The target was an arsenate reductase family protein from Undibacterium.

Target sequence: MTITIYHNPRCSKSRETLALAEAIASNQQRQLIVVEYLKQPLNEDELRHLWQQTGESLDAFVRTSEEEFATNNLSLADADKVFSAMAVAPKLMQRPVVVVDGRAVICRPPEKIHSLFAEAV

Starting nanobody, numbered sequentially along the chain: QVQLQESGGGLVQPGGSLRLSCAASGLISSTYYMSWYRQAPGKERELVATTYSRSDYRQYADSVKGRFTISRDNAKNTVSLQMNSLKPEDTAVYYCNLKEYVDGSFTDYWGQGTQVTVSS

In silico complex, binder last:
């Protein structure tokens, strides 16, 4: 069972979430995969799939305040254009995103990571 | 430096109960895990239960689910472990652990341990 984090080391929320993921992985004997998505960008299909796994609206997954959103004339109404742009301008993606067992969470705040580890009573 | 003060260990008959307590001092962060580990003679230390300071997250080892309950008091930086329906296999030294998040990483702190003995 694997924990995957899409990580930006320059983002404090991403760094804190990574530390939480490391602690959980150690305690639960899980593998941790760290993807620095700015260095190893996701392609369009991977981005669309990741967004779908979050279950969030597109506006939560896209950093619309980034310069590239405006310079590429993007609109949340045209998701295909957003994902195409995000594949070549990966800083458009909201971070961090953590994936466990086909479910993903945008960990803002970082403790949202714990929602991926529901305890049976 | 974080310091951990454990209490509550002892000798108990099978089926009995004990409550362990651990108080932390010297914390500089509000972001930390507090956990109980245990180690029986000749065995590796294992996680028993853990909690997080900023959410309702709890985790238990399968062997103690339904019998042990971890709780915390953030105002006192204290964690407790209520241990019910104790079995001889629960006999171990129980260690309080705190993982404090400071400057981008977690640092582990450990208590001295408290003995729990369940006599058969």
């Amino acid at each position: 069972m694997t924990i995957t984090i899409y990580h930006n080391p320059r983002c404090s929320k991403s760094r804190e979430t990574l530390a939480l993921a490391e602690a959980i992985a150690s305690n639960q004997q899980r593998q941790l995969i760290v993807v620095e998505y700015l260095k190893q960008p996701l392609n369009e299909d991977e981005l669309r799939h990741l967004w779908q796994q979050t279950g969030e609206s597109l506006d939560a997954f896209v950093r619309t305040s980034e310069e590239e959103f405006a310079t590429n004339n993007l609109s949340l109404a045209d998701a295909d254009k957003v994902f195409s742009a995000m594949a070549v301008a990966p800083k458009l993606m909201q971070r961090p995103v953590v994936v466990v067992d086909g479910r993903a969470v945008i960990c803002r705040p970082p403790e949202k990571i714990h929602s991926l580890f529901a305890e049976a009573v | 430096q974080v310091q951990l003060q454990e209490s509550g260990g002892g000798l108990v008959q099978p089926g009995g109960s004990l409550r362990l307590s651990c108080a932390a001092s010297g914390l500089i962060s509000s972001t930390y895990y507090m956990s109980w580990y245990r180690q029986a003679p000749g065995k590796e230390r294992e996680l028993v239960a853990t909690t997080y300071s900023r959410s309702d997250y709890r985790q238990y080892a399968d062997s103690v689910k339904g019998r042990f309950t971890i709780s915390r008091d953030n105002a006192k930086n204290t964690v407790s472990l209520q241990m019910n329906s104790l079995k001889p296999e629960d006999t171990a030294v129980y260690y309080c652990n705190l993982k404090e998040y400071v400057d981008g990483s977690f640092t582990d702190y450990w208590g001295q341990g408290t003995q729990v003995t369940v006599s058969s």

All structures described here were modelled, and every effect on binding should be read as a prediction rather than a measurement.

The V102I candidate ranked level with the starting nanobody, which remained the template. Neither valine nor the slightly larger isoleucine at this CDR3 position made a steady contact with the target, so the extra methyl group presumably had nothing to fill. Elsewhere in the loop, binder Phe106 gained a contact with target Ala23, without apparent benefit.

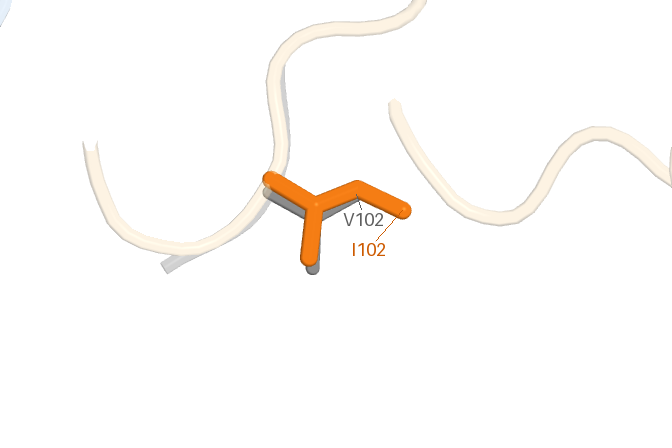
V102I, with no target residue near enough to be drawn; close-ups show the old side chain in gray, the new one in orange and target residues in blue. Here and below, any dashes link polar atoms that lie close in one sampled model; the text goes by what most predictions agree on, which may be fewer bonds.

T31Q+Y33F, both in CDR1, scored far below the template and was dropped. Binder Thr31 had only grazed target Glu16, whereas Tyr33 had rested against target Leu20, Ala23 and His114 and formed a hydrogen bond to that histidine. The candidate could not be placed reliably on the target. Phenylalanine keeps the ring but lacks the hydroxyl, making loss of the hydrogen bond a plausible cause, although this pair did not separate the two mutations.

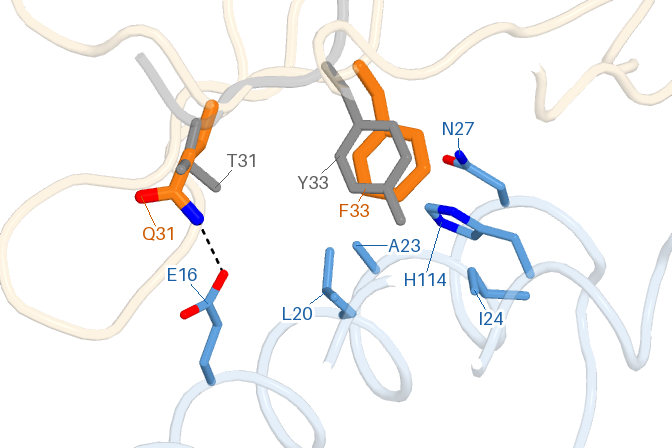
T31Q+Y33F, shown with target Glu16, Leu20, Ala23 and His114.

With Y52H+Q59Y in CDR2, the nanobody was much less likely to bind, by the model, and the template was kept. Binder Tyr52 had lain against target Leu20, Glu111 and His114, and Gln59 against target Gln28. No dependable binding mode emerged for the candidate. Histidine offers a smaller, more polar ring to the leucine, while tyrosine at position 59 demands more room than glutamine; either could have disturbed the fit.

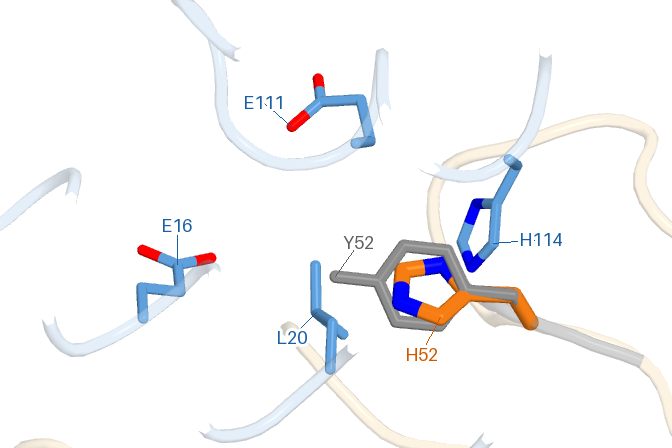
Y52H, overlaid on the template's pose, with target Leu20, Glu111 and His114.

The predicted effect of I28T+T107D was neutral, and neither mutation was retained. Binder positions 28 in CDR1 and 107 in CDR3 had no lasting contact with the target before or after the change, which probably explains why a more polar side chain and an added negative charge were tolerated. Binder Phe106 again picked up target Ala23.

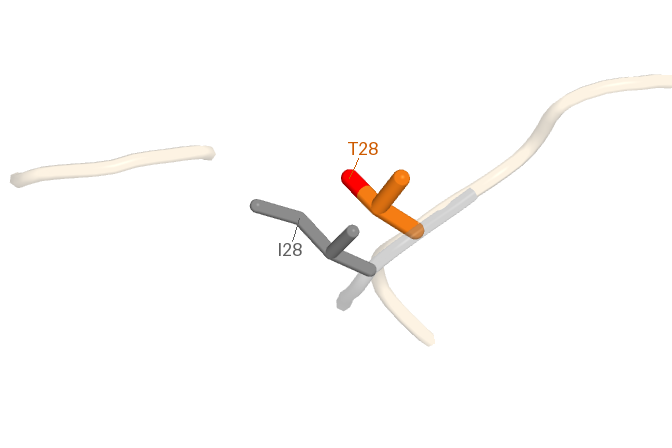
I28T, with no target residue close enough to appear.

E100L came out about even with the template in the prediction and was set aside. The mutation exchanged a charged CDR3 side chain for a hydrophobic one, but neither glutamate nor leucine engaged the target steadily. The contact between binder Phe106 and target Ala23 appeared here too, once more without a gain in rank.

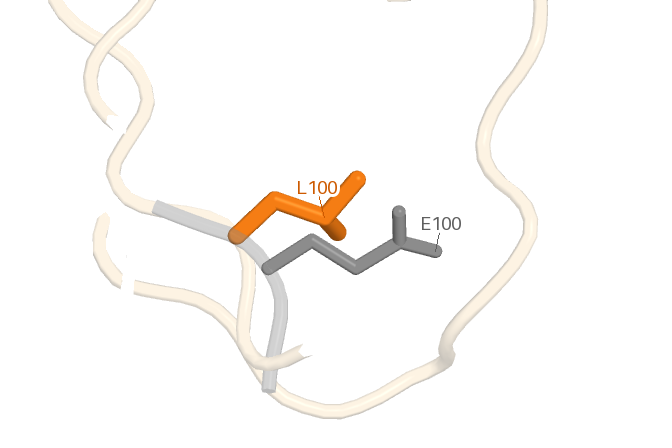
E100L, without any target residue in drawing range.

Y52L ranked far lower than the template and was discarded. The contacts of binder Tyr52 with target Leu20, Glu111 and His114 gave way to a complex whose arrangement was uncertain. As a single mutation, this tied the loss to position 52. Leucine is hydrophobic, but it is shorter than tyrosine and has neither a flat ring nor a polar tip, which suggested that hydrophobicity alone was insufficient at a site mixing aliphatic, aromatic and charged partners.

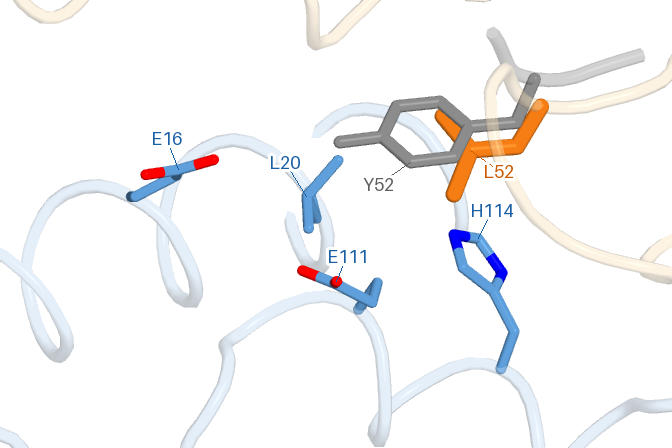
Y52L, shown with target Leu20, Glu111 and His114.

For Y52S+Y101F the predicted effect was strongly negative, so the template stood. Serine retained a hydroxyl at binder position 52 but removed the ring that had lain against target Leu20, Glu111 and His114. In CDR3, Tyr101 had covered target Glu16 and Ala19, and phenylalanine removed only its hydroxyl. The model found no convincing placement. Given the result with Y52L, the serine could have accounted for the whole loss, leaving the effect of Y101F unresolved.

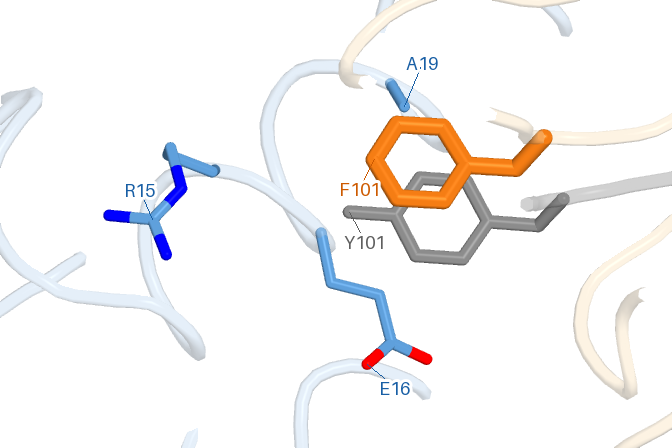
Y101F, shown with target Arg15, Glu16 and Ala19.

The CDR3 pair K99R+Y101Q came out far behind in the prediction and was not kept. Binder Lys99 had made no steady target contact, and arginine preserved its charge while adding bulk. Glutamine replaced the ring of Tyr101, which had rested on target Glu16 and Ala19, with a flexible polar side chain. The candidate had no well-defined position on the target. Loss of aromatic packing against the helix was a reasonable explanation, but the arginine may also have contributed.

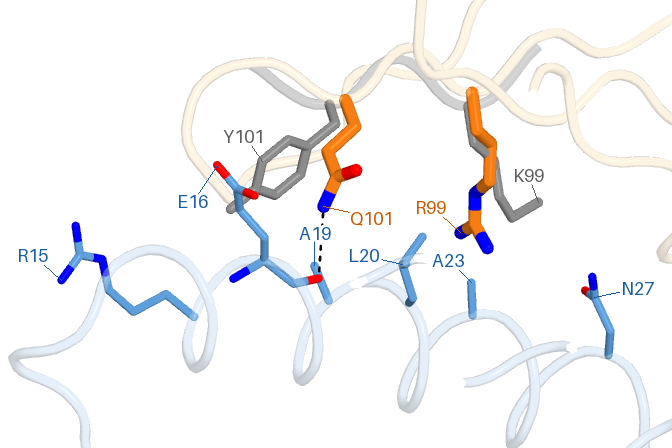
K99R+Y101Q, shown with target Glu16, Ala19, Ala23 and Asn27.

T31I+Y57K scored well below the template, a large drop, and was rejected. Binder Thr31 had been at the fringe of the interface near target Glu16, while Tyr57 in CDR2 had hydrogen-bonded to target Gln28 and leaned on His114. No reliable complex was obtained. Lysine can donate hydrogen bonds but has no ring to lay against a histidine, so Y57K seemed the likelier cause, although it was not tested alone.

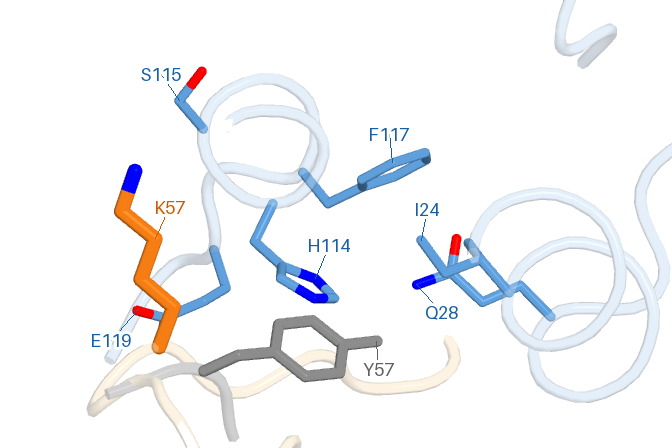
Y57K, shown with target Ile24, Gln28, His114 and Phe117.

By the model, Y57R+Y101H made binding far less likely, and the template was unchanged. The pair removed the binder tyrosine that linked target Gln28 and His114 and the one that covered target Glu16 and Ala19, and the resulting pose was too uncertain to interpret. Both positively charged replacements at position 57 had now accompanied large losses, consistent with a preference for a neutral aromatic residue. The smaller ring of His101 may have added to this one.

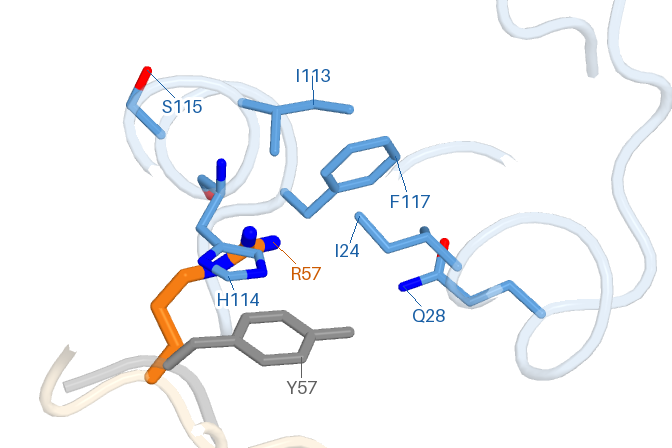
Y57R, overlaid on the template's pose, with target Gln28, His114 and Phe117.

Y33F on its own ranked far lower and was not adopted. Binder Tyr33 had combined packing against target Leu20, Ala23 and His114 with a hydrogen bond to His114; with phenylalanine, the nanobody could no longer be positioned with confidence. Because only the hydroxyl was removed, this group appeared essential to the modelled interface, probably through its bond to the histidine. The mutation was also sufficient to explain the earlier result for T31Q+Y33F.

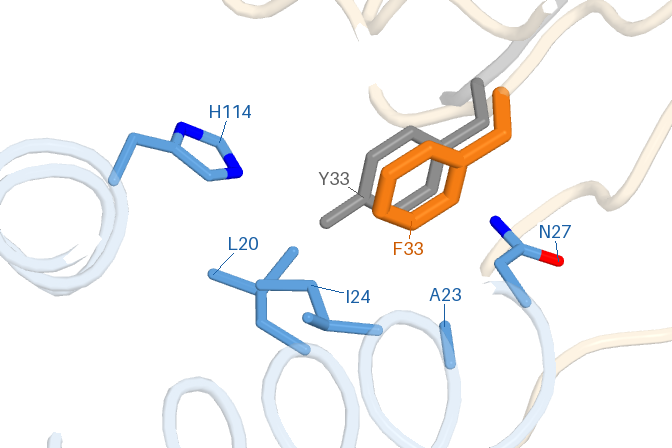
Y33F, shown with target Leu20, Ala23, Ile24 and His114.

The predicted effect of Y33N was large and negative, leaving the template in place. Asparagine can form hydrogen bonds, but it is probably too short to reach target His114 as binder Tyr33 did, and it offers little nonpolar surface to Leu20 and Ala23. No trustworthy pose was found. Taken with Y33F, this suggested that the site needed both the ring and the polar group at its tip.

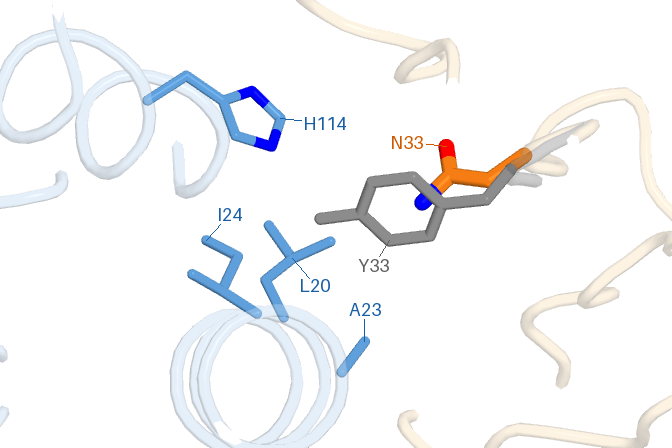
Y33N, overlaid on the template's pose, with target Leu20, Ala23 and His114.

S55D+D103G scored far above the template and replaced it. In CDR2, binder Ser55 had formed a hydrogen bond to target His114; aspartate kept that bond and also packed against the histidine, whose ring is a good partner for a carboxylate. Position 103 in CDR3 made no steady target contact as either aspartate or glycine, although glycine removes a charge and allows more backbone conformations. Binder Phe106 gained target Ala23, as it had in neutral candidates. The closer fit to His114 may have helped, but the gain could not be assigned to either mutation alone.

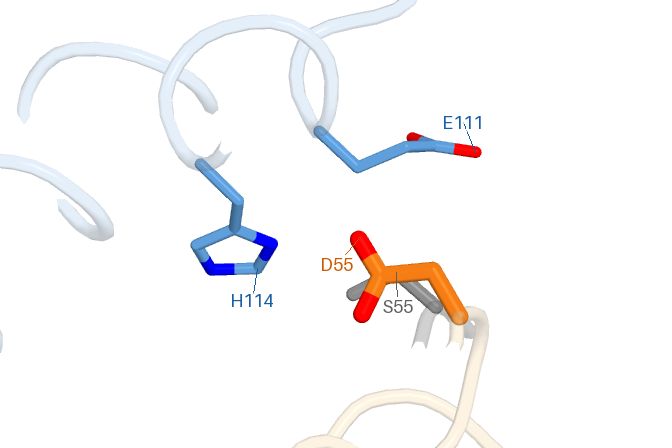
S55D, shown with target Glu111 and His114.

Against this new template, Y52V+R58K came out far behind in the prediction and was dropped. Binder Arg58 had only brushed target Glu119, and lysine conserved its charge. Valine was the more drastic CDR2 change, putting a short branched side chain where Tyr52 had spanned target Leu20, Glu111 and His114. The binding mode became uncertain, as with every other replacement of Tyr52, which pointed to the missing tyrosine as the probable cause.

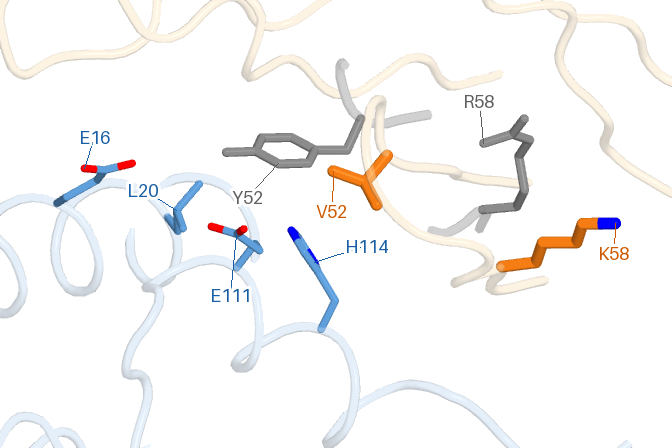
Y52V+R58K, shown with target Leu20, Glu111 and His114.

T31I+D55N ranked higher and became the template. Binder Asn55 kept the hydrogen bond to target His114 but lost the packing seen with aspartate, so that bond evidently did not require a negative charge. Ile31 gave up the marginal contact of threonine with target Glu16, while the neighbouring binder Tyr32 gained a hydrogen bond to Glu16 and settled against Glu16 and Leu20. A shift in CDR1 may therefore have contributed, though neither mutation was isolated. The tolerance of Ile31 here also supported Y57K as the cause of the earlier loss with T31I+Y57K.

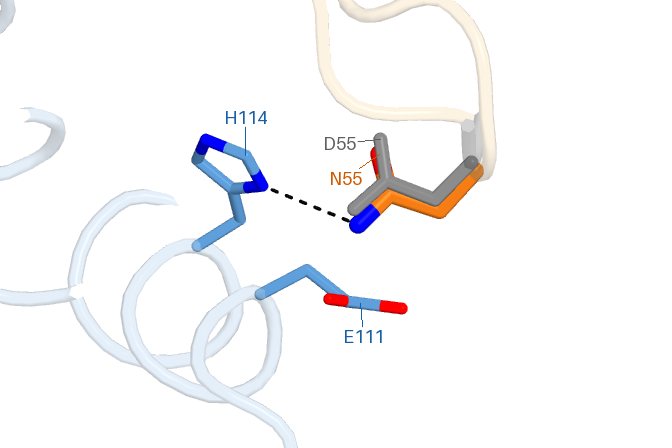
D55N, shown with target Glu111 and His114.

When E100L was introduced into this template, the predicted effect was positive, and the mutation was carried forward. Binder position 100 still had no steady target contact as either residue. Elsewhere, binder Tyr52 gained a hydrogen bond to target Glu111 and Lys99 came to rest against target Asn27, while Tyr32 lost its contacts with Glu16 and Leu20. The benefit was thus probably indirect, perhaps through the conformation of CDR3. Since the same mutation had been neutral in the starting nanobody, its effect appeared to depend on the accompanying mutations.

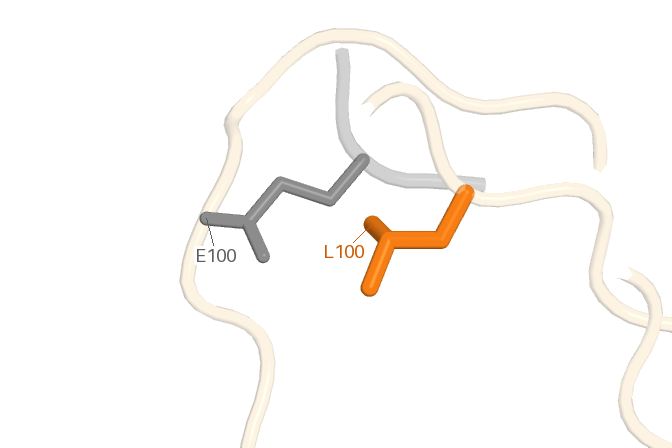
E100L, with no target residue lying close enough to be shown.

This candidate was the best overall. It carried T31I+S55N+E100L+D103G relative to the starting nanobody, ranked far higher than it, and had a confidently modelled interface.

Final sequence: QVQLQESGGGLVQPGGSLRLSCAASGLISSIYYMSWYRQAPGKERELVATTYSRNDYRQYADSVKGRFTISRDNAKNTVSLQMNSLKPEDTAVYYCNLKLYVGGSFTDYWGQGTQVTVSS

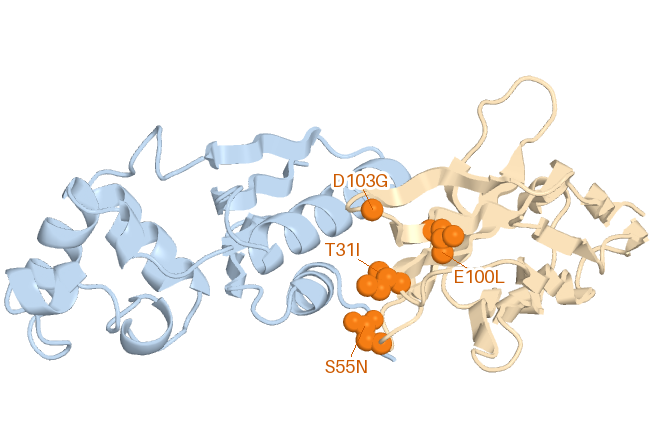
The whole final complex, with the target in pale blue, the binder in pale orange and the side chains that differ from the start as orange spheres.

Overall, the predictions favored a binder that surrounded target His114 and covered the helical surface at Ala19, Leu20, Ala23 and Ile24 with aromatic side chains. The evidence was strongest for tyrosine at binder positions 33 and 52, each combining packing on Leu20 and His114 with a hydrogen bond, to His114 and Glu111 respectively. Binder Tyr57, bonded to target Gln28 and lying against His114 and Phe117, and Tyr101, over target Ala19, also seemed worth keeping, although both were changed only in pairs. Position 55 suited a small hydrogen-bonding partner for His114, with asparagine in the best design.

Further support in the final model came from binder Phe106 on target Ala19, Leu20 and Ala23, from Tyr37, Leu47 and Lys99 around target Asn27, from Gln59 bonded to target Gln28 and Glu119, and from a salt bridge between binder Lys65 and target Glu119. None of these was tested individually. The predictions argued against removing the hydroxyl of Tyr33, shrinking Tyr33 or Tyr52, and, less directly, placing a positive charge at position 57. They favored leaving the tyrosine core intact and varying the positions around it, such as 31, 55, 100 and 103.